The binder covers a patch of arsenate reductase (glutaredoxin) from a Bacteroidales bacterium, where a helix and nearby loops present hydrophobic side chains among charged and polar ones. Every structure and binding effect described here is computed, not measured.

Target sequence: MLKIYHNTRCKKSRAALLFLEQKGIDFQVIDYIKSSITKDDVQVILLKMNAKAEELLRTQEPEFKKHCKGLSFTQPEWIRLICENPQMLKRPIVVGKYKAVIADPPEKILEVL

Starting binder, a 63-residue helical miniprotein: QSVKELLVRLINLVKQVIEARKKGGSDIEEKIEEAMRLAIEIIEEHGSDEIKELLIKLVQLIR

This is the structural model for those sequences.
Amino acid sequence: MLKIYHNTRCKKSRAALLFLEQKGIDFQVIDYIKSSITKDDVQVILLKMNAKAEELLRTQEPEFKKHCKGLSFTQPEWIRLICENPQMLKRPIVVGKYKAVIADPPEKILEVL
Amino acid sequence: QSVKELLVRLINLVKQVIEARKKGGSDIEEKIEEAMRLAIEIIEEHGSDEIKELLIKLVQLIR
């Protein structure tokens, strides 16, 4: 079953949900702003995406510009920052069994099937 | 299959990737993908937090 990390105020997140529904794909919605996202969750996403933590960050977010811009962090430190500031996380993220993608455009979801 | 058997399989895949890189062999990417999928199986079905971090690092080193 796919997981979608989603923010209800984001048009891209809603587009990814519509894509999943139209394809008849089973999925679980994760509201990561209201629910804690754990260090383990982020680590598994990065492994499945084959990505560095920085690739998950919304660099235009005010909290990123204020606290992170121009600074260098280790991968564990970046992951902790994501967990403490989930609003900086790029969305939507769709996580399959072995692969994960940022589902923008929504057709990227097909890559995790 | 026991976690020990899965770990042995993963170690052997990592060895195969290392040897293929030394010799310029083909199918390195297939072996890396197989190793990544096996690590995910171990992490999601059998892993303690400590094992998860080690397996993630191991797969990242060969990618």

At the outset, the binder's second helix lies against the target's Leu47, Lys48 and Tyr98, while its third runs past Asp40, Gln43 and Leu47. Throughout, edited residues belong to the binder and their contact partners to the target.

## Mutant 1

I56F/R63Y is predicted to bind far worse than the starting binder, our working design. Ile56 packed against Gln43, while Arg63 lay against Asn50 and hydrogen-bonded to the Leu47 backbone. With aromatics at both positions, no reliable pose emerges. Either ring may fit poorly, and tyrosine lacks arginine's flexible reach.

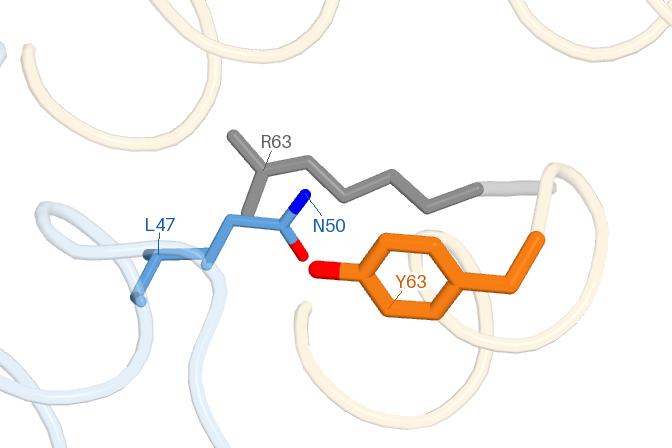
R63Y laid onto the earlier pose near Leu47 and Asn50, with the old side chain gray, the new one orange and target residues blue. The close-ups each come from a single predicted structure, whose polar contacts are dashed; the discussion ignores those that don't recur across predictions.

## Mutant 2

For I40V/D49S/L58N, the prediction is a step backward. Val40 keeps Lys48 and Tyr98 but loses Leu47, and Ser49 removes a negative charge beside Asp40. Position 58 has no lasting target contact either way, so asparagine there may disturb the binder's own packing.

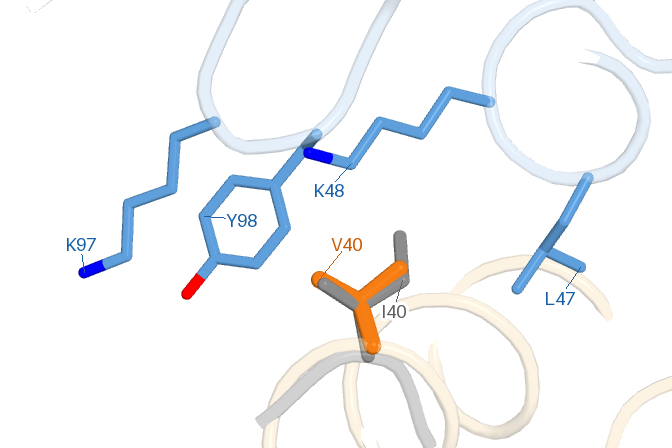
I40V with the target's Leu47, Lys48, Lys97 and Tyr98.

## Mutant 3

Consider I40V/D49S, which leaves predicted binding about where it was. Val40 again loses Leu47, while Ser49 hydrogen-bonds to Asp40, perhaps in compensation. The previous mutant differs only by L58N, which points to that edit as its liability. Neither mutant is kept.

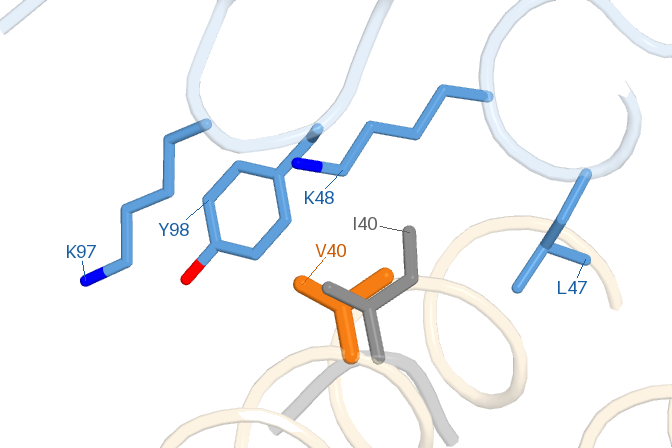
I40V beside the target's Leu47, Lys48, Lys97 and Tyr98.

## Mutant 4

With I11R/E41D/D49S, predicted affinity improves. Glu41 only grazed Tyr98, whereas the shorter Asp41 packs against it and forms a hydrogen bond. Ser49 removes the like-charge pairing with Asp40, and Arg11 makes no lasting contact. Both interface changes plausibly help, though neither is isolated. All three edits enter the working design.

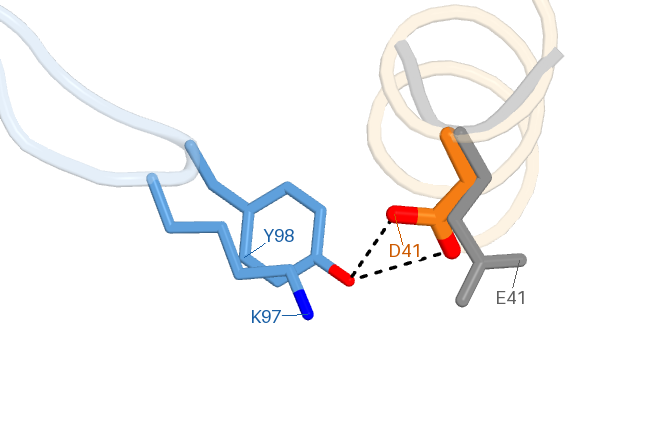
E41D with the target's Lys97 and Tyr98.

## Mutant 5

I43L/E53W/I56T marks a large predicted regression. Trp53 gives up the salt bridge to Lys39 and finds no replacement, Thr56 trades packing on Gln43 for a hydrogen bond, and Leu43 only brushes Val44. The binder shifts, gaining contacts through its Ser48 and Leu55, but its Ile40 leaves Leu47 and its Glu44 loses the salt bridge to Lys48.

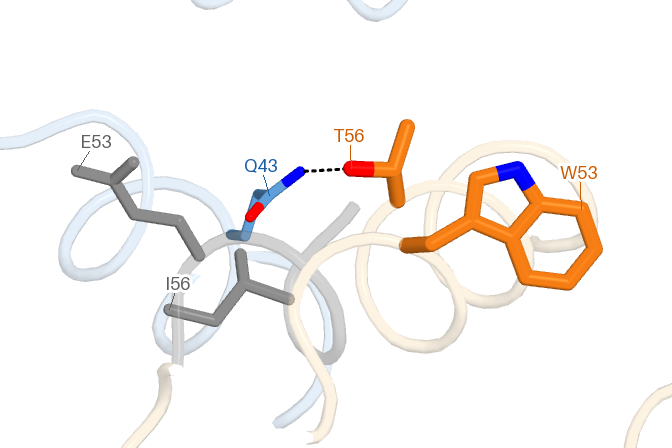
I56T and E53W with the target's Gln43, the old binder laid onto the new pose.

## Mutant 6

Take R37K/I40E/R63F, which is expected to weaken binding sharply. No dependable pose is found. Glu40 puts a charge where isoleucine packed against Leu47, Lys48 and Tyr98, and Phe63 cannot make arginine's hydrogen bonds to Asn50 and the Leu47 backbone. Either could be costly, as could altering position 37 against Tyr98.

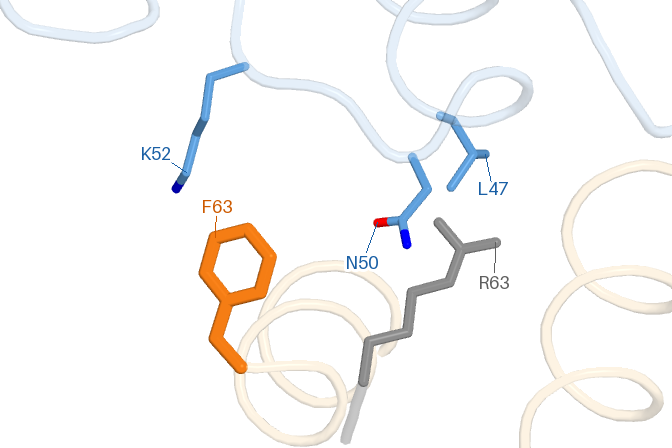
R63F laid onto the earlier pose near the target's Leu47, Asn50 and Lys52.

## Mutant 7

Predicted affinity falls with K52F/R63S. Phe52 packs against Asp40 and Gln43 but forfeits lysine's salt bridge to Asp40. Ser63 scarcely reaches Asn50, and arginine's hydrogen bonds are gone. The binder's Glu53 and Ile56 also lose their partners, suggesting a looser third helix.

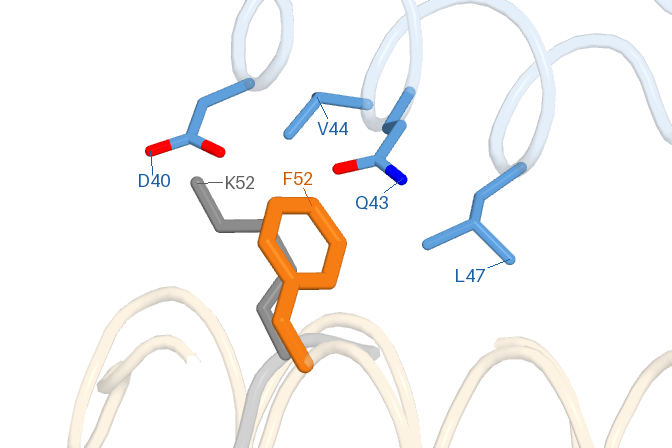
K52F with the target's Asp40, Gln43, Val44 and Leu47.

## Mutant 8

R37M/K52I is a predicted improvement. Met37 packs against Tyr98 as arginine did. Ile52 loses the Asp40 salt bridge but spreads across Asp40, Gln43 and Val44, so nonpolar packing may repay the lost charge pair. Both edits are carried forward.

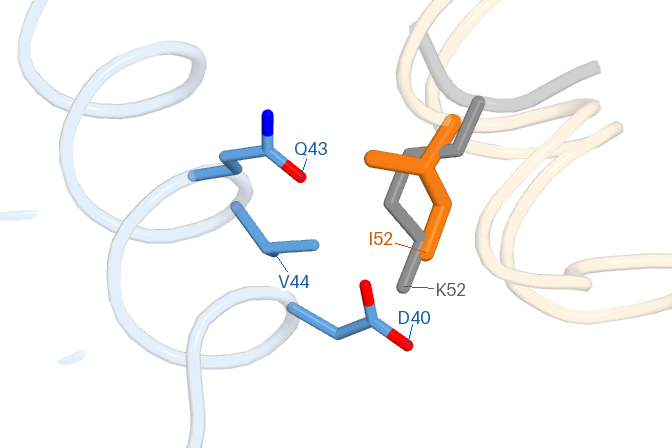
K52I with the target's Asp40, Gln43 and Val44.

## Mutant 9

Now E33L/E44V/I56D, which greatly weakens modelled binding and yields no convincing pose. Glu33 and Glu44 only skimmed Lys99 and Lys97, though they offered complementary charge. Asp56 replaces a hydrophobic side chain packed on Gln43 with a carboxylate, plausibly the costliest change.

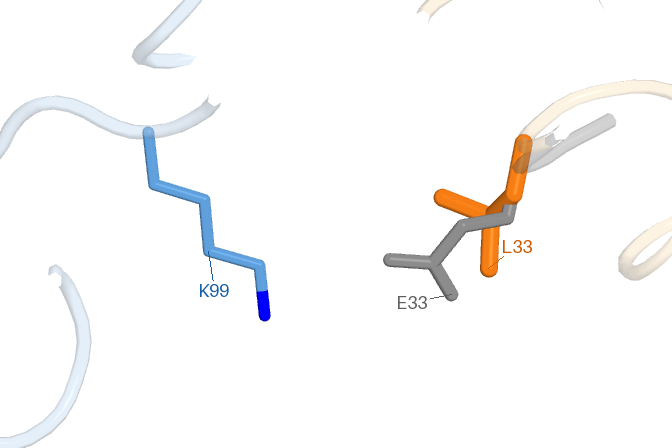
E33L laid onto the earlier pose near the target's Lys99.

## Mutant 10

For E30A/I40V, computed affinity drops. Position 30 has no lasting target contact, Val40 retains isoleucine's packing on Lys48 and Tyr98, and the binder's Glu53 even gains contact with Lys39. The contacts do not explain this loss.

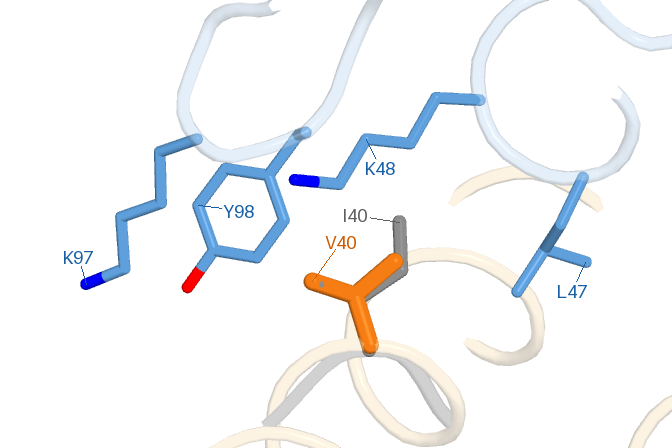
I40V near the target's Leu47, Lys48, Lys97 and Tyr98.

## Mutant 11

V17T/I40V/I52A is a predicted step down. Ala52 surrenders the packing on Asp40, Gln43 and Val44, although Val40 reaches Leu47 and the binder's Asp41 gains a salt bridge to Lys97. Thr17 has no lasting target contact. The lost packing may matter in this pose, or threonine may suit the first helix poorly.

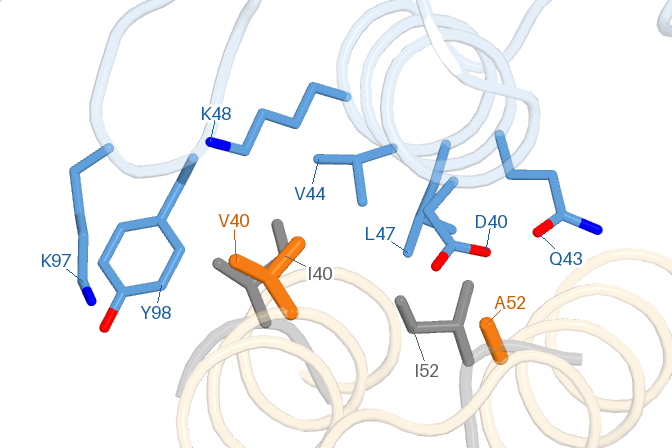
I40V and I52A with the target's Asp40, Gln43, Val44, Leu47, Lys48 and Tyr98.

## Mutant 12

Consider M37R/I40V/I52A, which improves predicted binding. Arg37 still packs on Tyr98, Val40 adds Leu47, and Ala52 touches only Gln43. The pose shifts, bringing the binder's Ala39 and Ile43 onto Leu47 and its Met36 onto Asn50. In exchange, its Ser49 and Arg63 lose their earlier hydrogen bonds.

The smaller side chains may permit this new seating, but the previous mutant had them too, so the gain depends on having Arg37, Val17 or both. This becomes the working design.

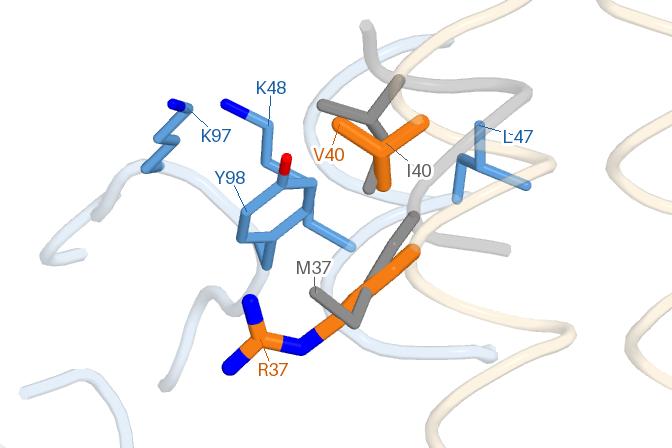
I40V and M37R with the target's Leu47, Lys48, Lys97 and Tyr98.

## Mutant 13

With R37Q/A39R/L55K, predicted affinity collapses and no reliable pose remains. Ala39 and Leu55 both packed against Leu47, so the mutant probably forces long, charged side chains onto a hydrophobic spot. Gln37 also changes the contact with Tyr98.

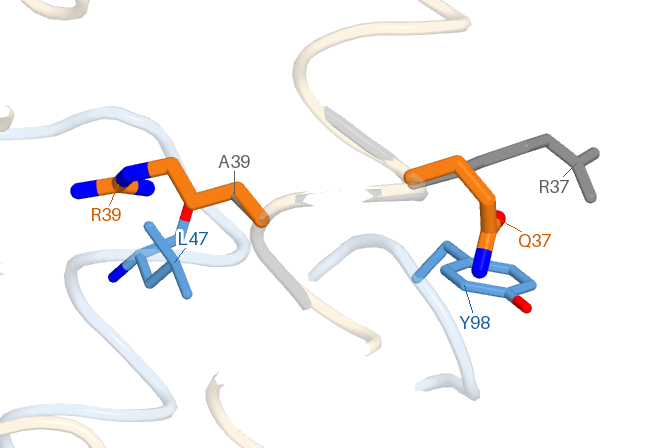
R37Q and A39R laid onto the earlier pose near the target's Leu47 and Tyr98.

## Mutant 14

D41Y/S49K/Q60E comes out far worse in the prediction, without a credible pose. Each original residue made hydrogen bonds: Asp41 to Tyr98, Ser49 to Lys39 and Gln43, and Gln60 to Asn50, Ala51 and Lys52. Tyr41 may be too bulky, Lys49 would face another lysine, and Glu60 cannot donate a side-chain hydrogen bond.

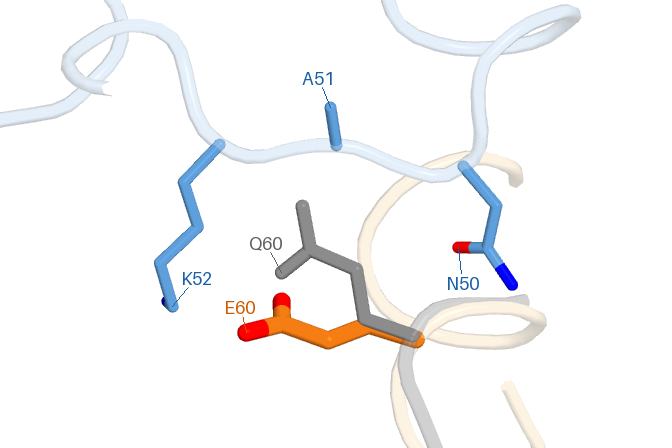
Q60E laid onto the earlier pose near the target's Asn50, Ala51 and Lys52.

## Mutant 15

Take I32K/V59T/Q60N, which leaves expected binding roughly unchanged. Thr59, similar in shape to valine, keeps the Leu47 packing and the backbone hydrogen bond to Asn50. Lys32 grazes Asn50, and the shorter Asn60 only brushes the loop glutamine bonded to, so those bonds appear dispensable here. The working design stays.

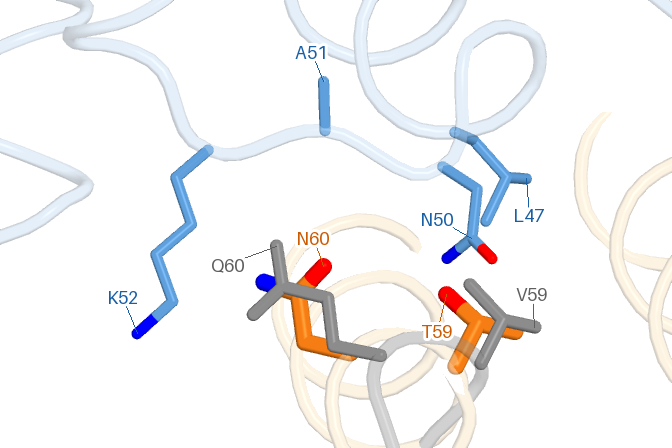
V59T and Q60N with the target's Leu47, Asn50, Ala51 and Lys52.

## Mutant 16

Predicted affinity falls steeply with I28A/V40I/D41E. Ile40 has the same partners as valine, and Glu41 keeps the hydrogen bond to Tyr98 but loses the packing. The binder's Ile43 and Leu55 come off Leu47, a loss that new polar contacts apparently cannot offset. The longer side chains may prop the helices away, or Ala28, with no lasting target contact, may weaken the fold.

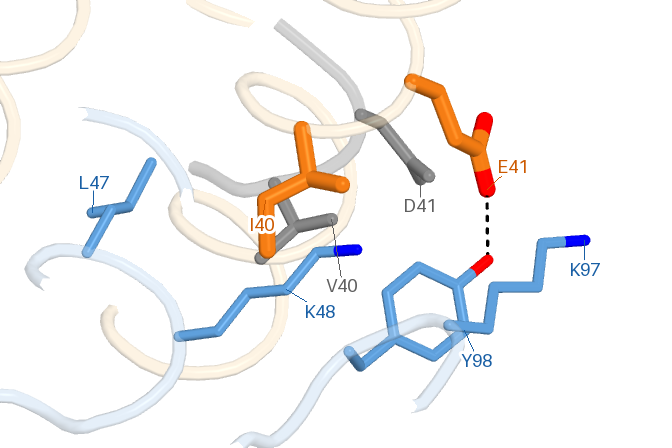
V40I and D41E with the target's Leu47, Lys48, Lys97 and Tyr98.

## Mutant 17

A39W/V59H is a large predicted setback, with no trustworthy pose. Ala39 and Val59 both sat against Leu47, and Val59 also against Asn50. There is probably too little room for one or both rings.

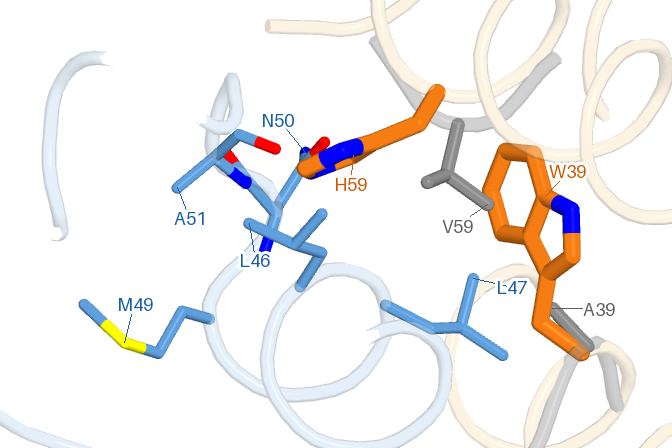
V59H and A39W laid onto the earlier pose near the target's Leu46, Leu47, Met49, Asn50 and Ala51.

## What the target wants

The best design is mutant 12, which differs from the start by I11R/I40V/E41D/D49S/K52A. It is predicted to bind far better, with a confidently modelled interface.

Final binder: QSVKELLVRLRNLVKQVIEARKKGGSDIEEKIEEAMRLAVDIIEEHGSSEIAELLIKLVQLIR

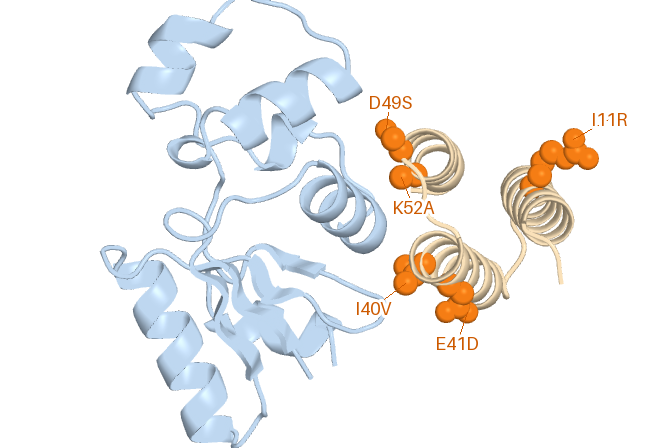
The final complex, with the target pale blue, the binder pale orange and side chains that differ from the start as orange spheres.

The predictions favor a snug nonpolar cradle for the target's Leu47, formed by the binder's Ala39, Val40, Ile43, Leu55, Ile56 and Val59, with threonine tolerated at 59. The binder's Ala52 and Ile56 rest on the target's Gln43. Against the target's Tyr98, the favored arrangement is a long side chain at binder position 37 and a short hydrogen-bonding aspartate at 41.

Around the rim, the predictions favor complementary polar groups. The binder's Glu44 pairs with Lys48, its small, neutral Ser49 bonds to Lys39 and Gln43, and its Arg63 reaches Asn50 and Glu55.

They argue against putting charges or bulky rings into the cradle, replacing the binder's Ile56 or Arg63, or making its Leu58 polar. Because every mutant combines edits, most of these preferences are inferences, and the mixed results with Val40 and Ala52 show how much they depend on the rest of the binder.